Researcher: How does an antibody grip a largely helical surface where acidic and basic side chains sit close together among small hydrophobic patches? The target is a helix-turn-helix transcriptional regulator from Methylobacterium.

Its sequence is: MDIELAARQLEALGNPTRLKVYRALAGAGREGLPVGELQRRVGIPASTLSHHLRRLIETGLAVQERQATTLLSRAVQPAMRSLVAFLAEGCGVD

The starting antibody Fv is: VH: QVQLQQSGADLVRPGASVKLSCTASGFTITDYPMHWVKQRPEQGLEWIGRIDPKNGATKYAPKFQDKATLTADTSSNTAYLQLSSLTSEDTAVYYCGRGFKITSWGQGTTLTVSS VL: DIVMTQSQKLMSTSVGDRVSITCKASQIVYAMVAWYQQKPGQSPKPLIYLIDERQTGVPDRFTGSGSGTDFTLTINNVQSDDLADYFCLQNEDSPATFGAGTKLELK

In silico complex, binder last:
């Protein structure tokens, strides 16, 4: 894994609110969450949520997809696995 | 509208240097890494390197380490590729690209190195 | 370096067909795989990123799939406008590396 990409992903996750956003998306699985449901779960204004989502999307940790009239957000689980594998390298954790 | 506008075609002599530009509109280059890619018909697409314009950090592919220099000017929202000691091997189309996922590309700059 | 191998350099097809273009990585790539379309005289056009995510404006007859070392771009209901070169890219590990390309042409 590219160390600069890893650093930017860690920077994106290095905020309590963005961690809550990421974990809500990860827990929802491949179906994802509409922005209204995600806003309700994290308890923040829509404009604040949009800012946090952009930070996650820019680094490849999350995506948004329009399904009919609904904008869904999802965690990109393979990207997180890559980051975890990178961080675990050489520390004796498989 | 996200756009990457590259400098025009250039014809240069062997041994010279050239500086190619990539000007962004619709976004601020400090928000994304900027990539450069070389394309030749027989060699396909080759990644040259990337720059993070926020802090100036660069990464180069090994074969371009001594050939290419990436810079950025945040005040003009422009990324640059400088190629030194030009040879016929440097004749190619050069593209700039935006972001970790490389989802936006410039139109390309044709560089011809000829005596 | 991660080598991305597109074993088919040329594929012949007909309008309406389903085509699968493959890309094999020399090492595991977890997420950062992209697909590009390129026509003569044009820059590469993004189709797919993060293995299976379609770029905005790309028709849903283009799909990406795969994991580990094996990745596939599938084009359903091929149209004449889809005749082009197709490249895979990994950008998870430096240096970023491209496949050599697969040209799609009419029978």
């Amino acid at each position: 894994m590219d160390i600069e990409l890893a650093a930017r992903q860690l920077e994106a996750l290095g905020n309590p609110t963005r961690l809550k956003v990421y974990r809500a998306l990860a827990g929802a699985g491949r179906e994802g969450l509409p922005v209204g449901e995600l806003q309700r779960r994290v308890g923040i204004p829509a404009s604040t949520l949009s800012h946090h989502l952009r930070r996650l999307i820019e680094t490849g940790l999350a995506v948004q997809e329009r399904q009919a009239t609904t904008l869904l957000s999802r965690a990109v689980q393979p990207a997180m696995r890559s980051l975890v594998a990178f961080l675990a390298e050489g520390c004796g954790v498989d | 509208q996200v756009q990457l506008q590259q400098s025009g075609a250039d014809l240069v002599r062997p041994g010279a240097s050239v500086k190619l530009s990539c000007t962004a509109s619709g976004f601020t280059i400090t928000d994304y890494p900027m990539h450069w890619v070389k394309q030749r018909p027989e060699q396909g697409l080759e990644w040259i390197g990337r720059i993070d314009p926020k802090n100036g950090a660069t990464k180069y592919a090994p074969k371009f380490q001594d050939k290419a220099t990436l810079t950025a000017d945040t005040s003009s929202n422009t990324a640059y590729l400088q190629l030194s000691s030009l040879t016929s091997e440097d004749t190619a189309v050069y593209y700039c690209g935006r972001g970790f996922k490389i989802t936006s590309w410039g139109q390309g700059t044709t560089l011809t190195v000829s005596s | 370096d991660i080598v991305m191998t597109q074993s088919q350099k040329l594929m012949s097809t007909s309008v309406g067909d389903r085509v699968s273009i493959t890309c094999k990585a020399s090492q595991i790539v977890y997420a950062m795989v992209a697909w590009y379309q390129q026509k003569p005289g044009q820059s590469p056009k993004p189709l797919i990123y993060l293995i299976d995510e379609r770029q905005t404006g790309v028709p849903d007859r283009f799909t990406g799939s795969g994991s580990g070392t094996d990745f596939t771009l599938t084009i359903n209901n091929v149209q004449s406008d889809d005749l082009a070169d197709y490249f895979c890219l990994q950008n998870e590990d430096s240096p970023a590396t491209f496949g050599a390309g697969t040209k799609l042409e009419l029978k």

Modeller: Every structure here is computed, and every binding outcome is predicted from a modelled interface, not measured. Numbering is sequential along each chain.

Initially, heavy-chain R50 and D52 form salt bridges with target D2 and R8, respectively, and light-chain E53 forms one with target R74. Heavy-chain F100 and light-chain M32 both rest against target L5.

Researcher: Take heavy-chain D to N at position 52 and F to L at position 100, with light-chain E to K at position 92 and D to A at position 93. How does this mutant rank against the start?

Modeller: Below it in predicted binding. Originally, heavy-chain D52 pairs with target R8, heavy-chain F100 covers target L5, R8 and T59, and the light-chain acids make hydrogen bonds to target M1, D2 and S82. The mutant cannot be placed reliably, and no single mutation can be blamed.

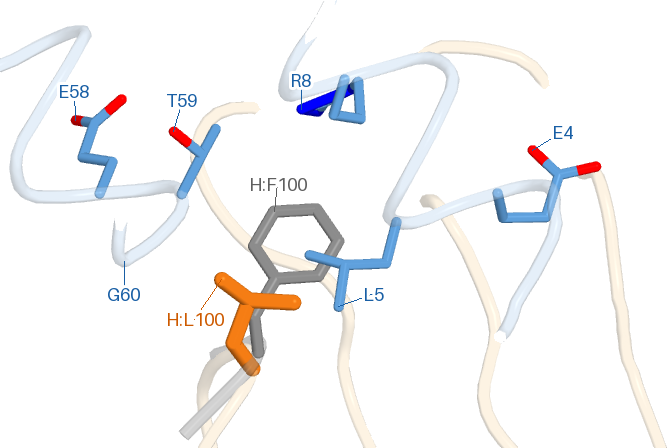
Heavy-chain F to L at position 100 is overlaid on the earlier pose, with the old side chain gray, the new one orange and target residues including L5, R8 and T59 blue. Here and below, any dashes link polar atoms that lie close in one sampled model; the text counts only contacts that most of the models share.

Researcher: Does light-chain S to R at position 94 sacrifice binding strength?

Modeller: Yes, predicted strength falls. The serine only grazes target D2. Arginine could in principle pair with that acid, but the mutant's placement is uncertain, so the contacts leave the loss unexplained.

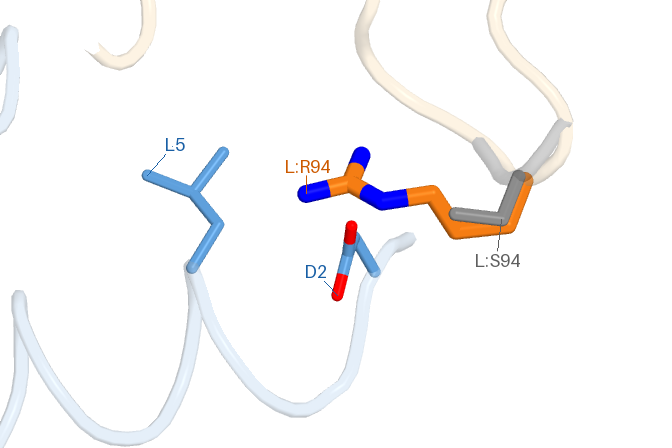
Light-chain S to R at position 94 is overlaid on the earlier pose beside target D2 and L5.

Researcher: Is light-chain Y to M at position 30 worth pursuing?

Modeller: No, it is predicted to bind worse. The tyrosine lies against target S82 and A85. Flexible methionine may fit that helix less well, though there is no dependable geometry to confirm it.

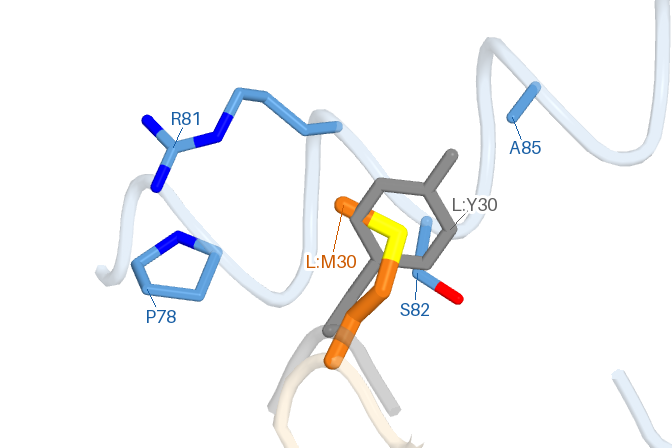
Light-chain Y to M at position 30 appears with target P78, R81, S82 and A85.

Researcher: Can you tell me whether light-chain Y to F at position 49 damages the interface?

Modeller: It is predicted to benefit binding, giving the best design so far. Either ring at this framework position just brushes target V63. Dropping the hydroxyl may suit that nonpolar neighbour, but the contacts show no clear cause.

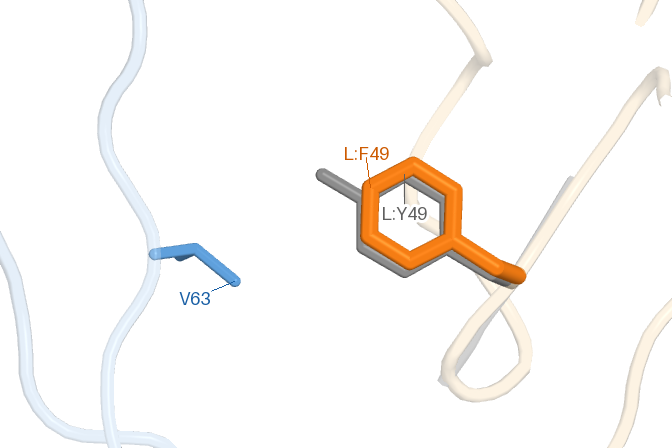
Light-chain Y to F at position 49 appears with target V63.

Researcher: Where does light-chain V to I at position 29, with Y to I at position 30, rank against that design?

Modeller: Far below it in predicted binding. Light-chain V29 has no lasting target contact, while its neighbour Y30 meets target R81, S82 and A85. The mutant has no trustworthy placement, and the two effects cannot be separated.

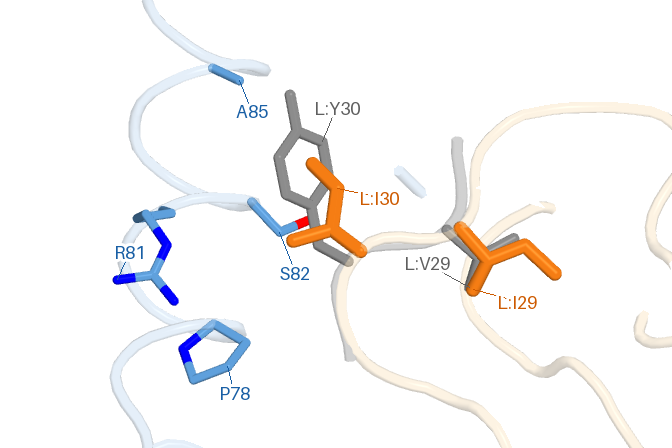
Light-chain V to I at position 29 and Y to I at position 30 appear with target R81, S82 and A85.

Researcher: Does light-chain L to K at position 50 cost binding strength?

Modeller: Yes, the predicted loss is large. Leucine sits against target V76, and the lysine mutant cannot be positioned with confidence. A charge is probably unwelcome on this hydrophobic patch.

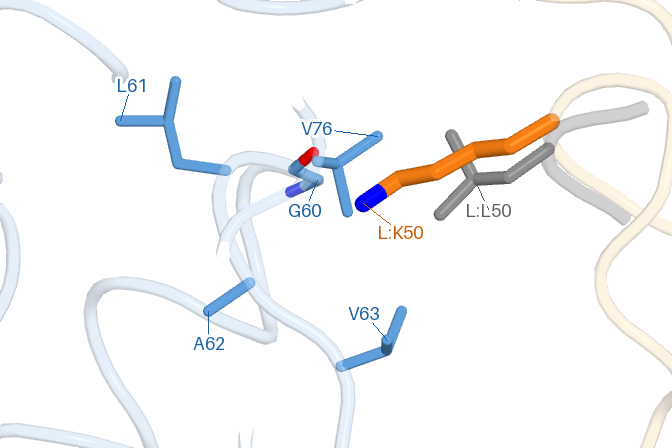
Light-chain L to K at position 50 is overlaid on the earlier pose near target G60, V63 and V76.

Researcher: Is heavy-chain D to N at position 52 worth pursuing alone?

Modeller: No, it is predicted to bind far worse. The aspartate bridges to target R8 while sitting near the like-charged target E4. The mutant's contacts are uncertain, but I infer that the salt bridge matters more than relieving that repulsion.

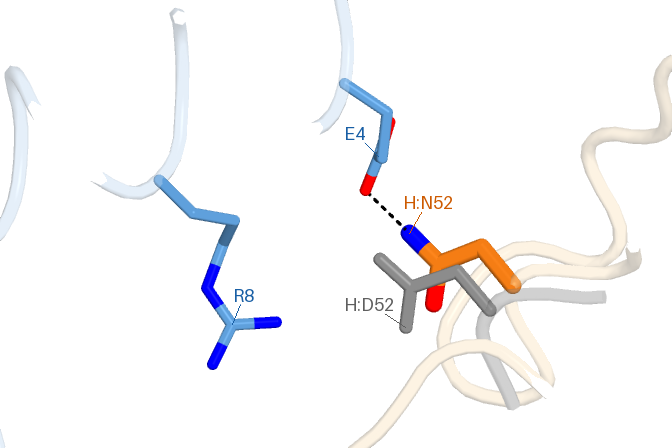
Heavy-chain D to N at position 52 appears with target E4 and R8.

Researcher: Would heavy-chain K to R at position 54, with light-chain E to Q at position 92, damage the interface?

Modeller: Yes, predicted binding suffers badly. The lysine lies near target R8, another positive charge, while the glutamate hydrogen-bonds to target S82 and, backbone to backbone, to target D2. Both swaps look conservative, yet no reliable arrangement emerges, and either could be responsible.

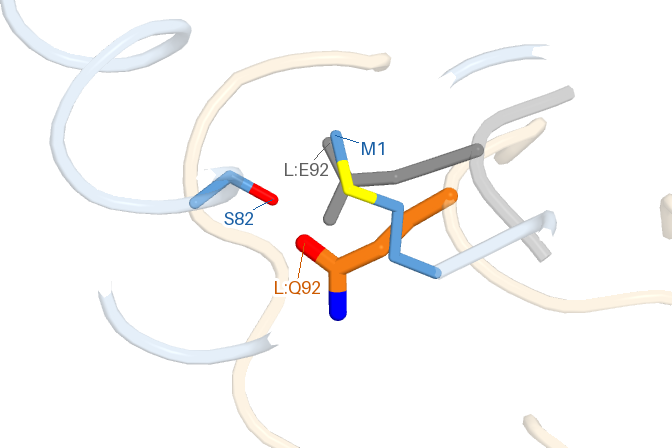
Light-chain E to Q at position 92 appears with target M1 and S82.

Researcher: How does heavy-chain K to R at position 54 rank when paired with light-chain M to W at position 32?

Modeller: Above the best design so far in predicted binding, so both carry forward. The arginine still faces the charge of target R8, but now lies against it and forms a salt bridge with target E11. Tryptophan keeps methionine's contact with target L5 and offers a broader nonpolar face.

Elsewhere, the backbones of heavy-chain T30 and D31 gain hydrogen bonds to target R8, and heavy-chain N55 gains one to target E4. Light-chain E92 loses its backbone bond to target D2. Either mutation, or both, may supply the gain.

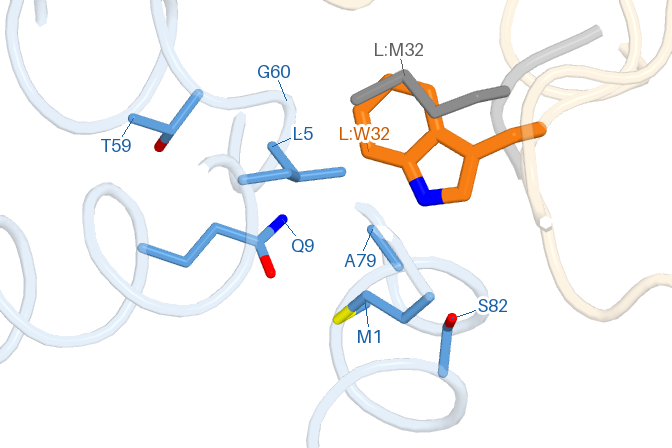
Light-chain M to W at position 32 appears with target residues including L5, Q9 and A79.

Researcher: Does light-chain D to E at position 52 sacrifice strength?

Modeller: No, predicted strength improves, and the mutation stays. Both acids form a salt bridge with target R30. Glutamate's extra methylene may let it reach that partner more comfortably.

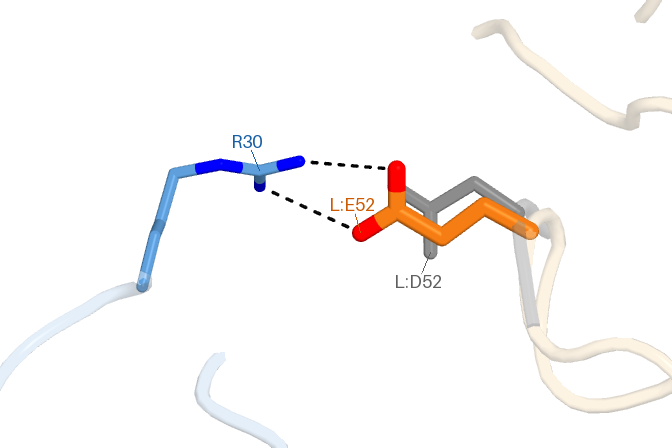
Light-chain D to E at position 52 appears with target R30.

Researcher: Is light-chain F to P at position 49, with R to K at position 54, worth pursuing?

Modeller: No, it is predicted to bind far worse. The phenylalanine by now rests on target V63 and the arginine skims target E65, whereas neither replacement holds a contact. Heavy-chain P33 and F100 gain contacts, but heavy-chain K101 loses its bond to the backbone of target I57, and light-chain A31 and W32 leave target A79 and L5. Proline may distort the framework and shift the interface.

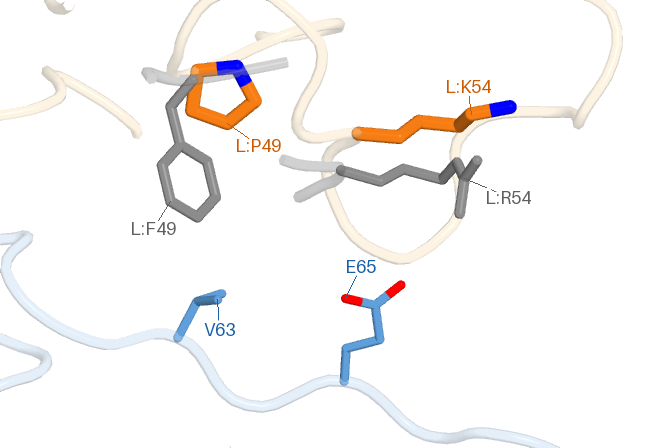
Light-chain F to P at position 49 and R to K at position 54 appear with target V63 and E65.

Researcher: Consider heavy-chain A to N at position 57 and T to D at position 103, with light-chain V to I at position 29 and Y to I at position 30. Do they damage the interface?

Modeller: No, binding is expected to benefit, and all four carry forward. Asparagine hydrogen-bonds to target E4, which alanine simply rests against. Light-chain I30 meets target R81 and S82, where tyrosine meets S82 and A85. The other two positions make no stable target contact before or after. Heavy-chain D52 also settles against target E4, while light-chain A31 leaves target A79.

The same light-chain pair fares far worse in the earlier design, so its effect may depend on its surroundings or be outweighed here.

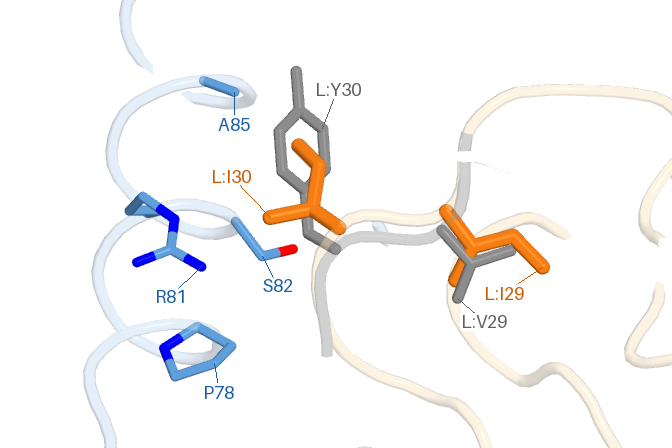
Light-chain V to I at position 29 and Y to I at position 30 appear with target P78, R81, S82 and A85.

Researcher: Where does heavy-chain I to L at position 102 rank?

Modeller: Above the best design so far in predicted binding, so it is kept. Neither side chain holds on to the target. However, heavy-chain P33 gains contact with target R8, and heavy-chain F100 trades target E4 and R8 for D2, suggesting an indirect adjustment of the loops.

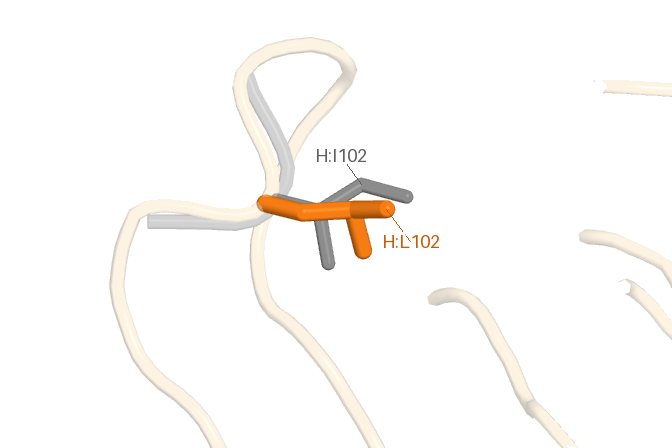
Heavy-chain I to L at position 102 appears with no target residue close enough to draw.

Researcher: Does heavy-chain N to S at position 57 sacrifice strength?

Modeller: No, predicted strength is about the same, so asparagine stays. Serine keeps the hydrogen bond to target E4 and also nestles against it. Either small polar side chain appears adequate.

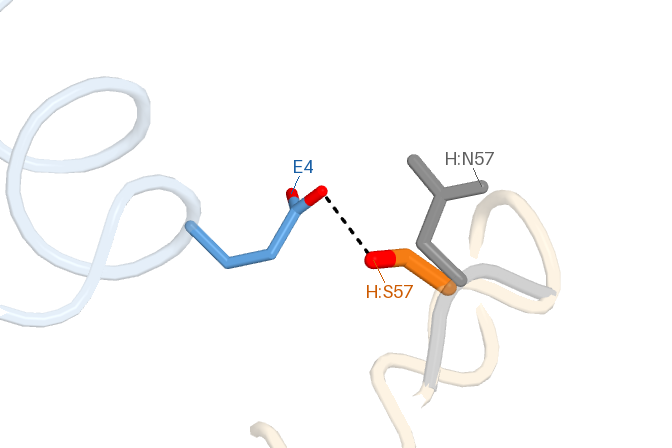
Heavy-chain N to S at position 57 appears with target E4.

Researcher: Is heavy-chain D to E at position 31, with light-chain E to F at position 92, worth pursuing?

Modeller: No, it is predicted to bind far worse. Heavy-chain E31 keeps the backbone bond to target R8, remains near the like-charged target E58 and adds a salt bridge to target R54. Light-chain F92 retains a backbone bond to target M1 but loses the hydrogen bond to target S82. A bulky ring at that polar spot may outweigh the new bridge, though neither mutation is isolated.

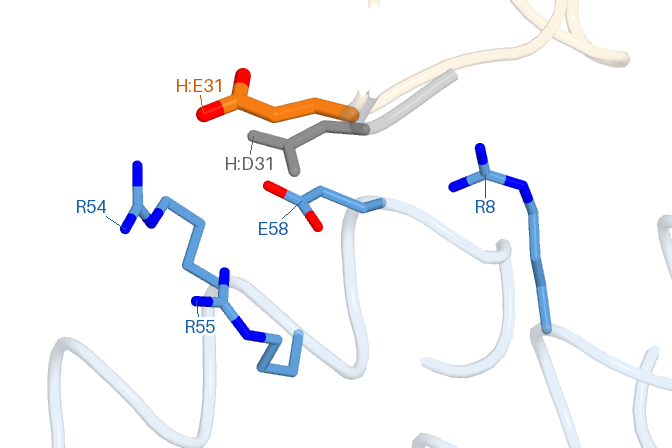
Heavy-chain D to E at position 31 appears with target R8, R54, R55 and E58.

Researcher: Would light-chain D to E at position 93 damage the interface?

Modeller: No, binding is expected to hold about level, and aspartate stays. Both acids hydrogen-bond to the backbone of target M1, so the extra length seems to matter little.

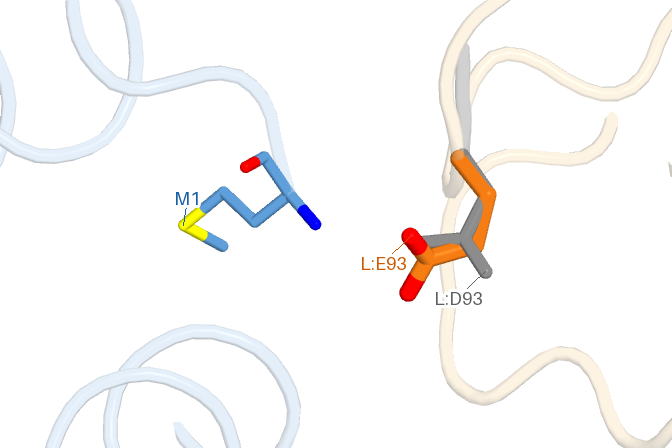
Light-chain D to E at position 93 appears with target M1.

Researcher: Take heavy-chain D to N at position 31, Y to V at position 32 and D to N at position 52, with light-chain L to P at position 50. How does that rank?

Modeller: Far below the best design so far in predicted binding. Beforehand, heavy-chain D31 and D52 engage target R8, heavy-chain Y32 leans on target E58, and light-chain L50 covers target G60 and V76. The mutant's placement is unresolved. Losing the heavy-chain D52 charge plausibly contributes, since that mutation is harmful alone.

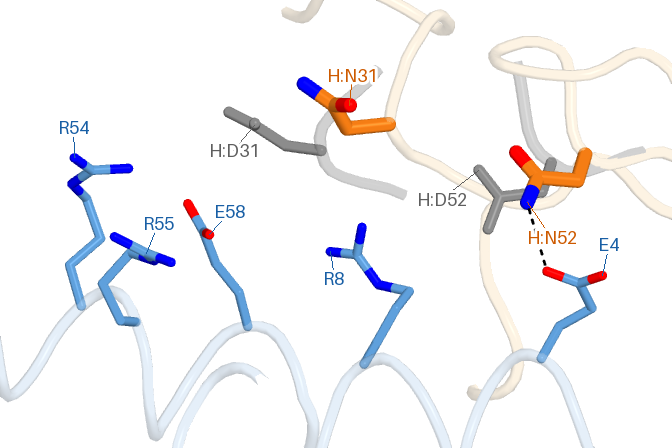
Heavy-chain D to N at positions 31 and 52 appears with target residues including E4, R8 and E58.

Researcher: Which design is best overall?

Modeller: The one combining heavy-chain R54, N57, L102 and D103 with light-chain I29, I30, W32, F49 and E52. It is predicted to bind far better than the start, with a confidently modelled interface.

Its sequence is: VH: QVQLQQSGADLVRPGASVKLSCTASGFTITDYPMHWVKQRPEQGLEWIGRIDPRNGNTKYAPKFQDKATLTADTSSNTAYLQLSSLTSEDTAVYYCGRGFKLDSWGQGTTLTVSS VL: DIVMTQSQKLMSTSVGDRVSITCKASQIIIAWVAWYQQKPGQSPKPLIFLIEERQTGVPDRFTGSGSGTDFTLTINNVQSDDLADYFCLQNEDSPATFGAGTKLELK

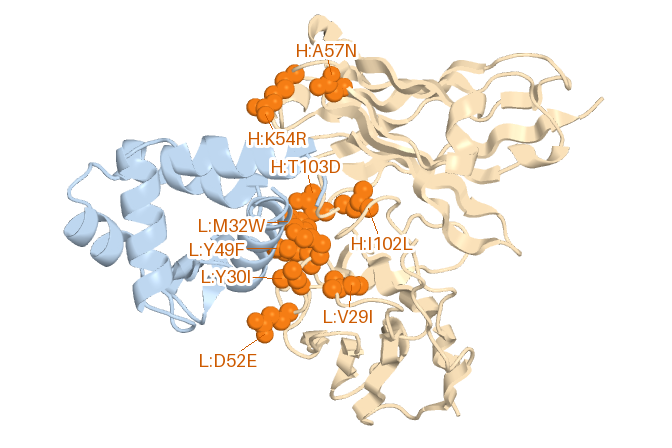
The whole final complex shows the target in pale blue and the binder in pale orange, with side chains that differ from the start as orange spheres.

Researcher: What does this target want from a binder?

Modeller: The predictions favor matched charges and hydrogen bonds near the target's N-terminus: an acid at heavy-chain 52 for target R8, arginines at heavy-chain 50 and 54 for target D2 and E11, and a small polar residue at heavy-chain 57 for target E4. Light-chain glutamates at 52, 53 and 92 serve target R30, R74 and S82, and either acid suits light-chain 93.

They also favor nonpolar cover, with heavy-chain F100 and light-chain W32 on target L5, light-chain F49 on target V63 and light-chain L50 on target V76, supported by leucine at heavy-chain 102. Several of these preferences rest only on contacts or combined mutations.

They argue against neutralizing heavy-chain D52 and, in the light chain, against lysine at 50, arginine at 94 and methionine at 30. Proline at light-chain 49 or 50 and replacements for light-chain E92 also look risky, though they appear only alongside other mutations.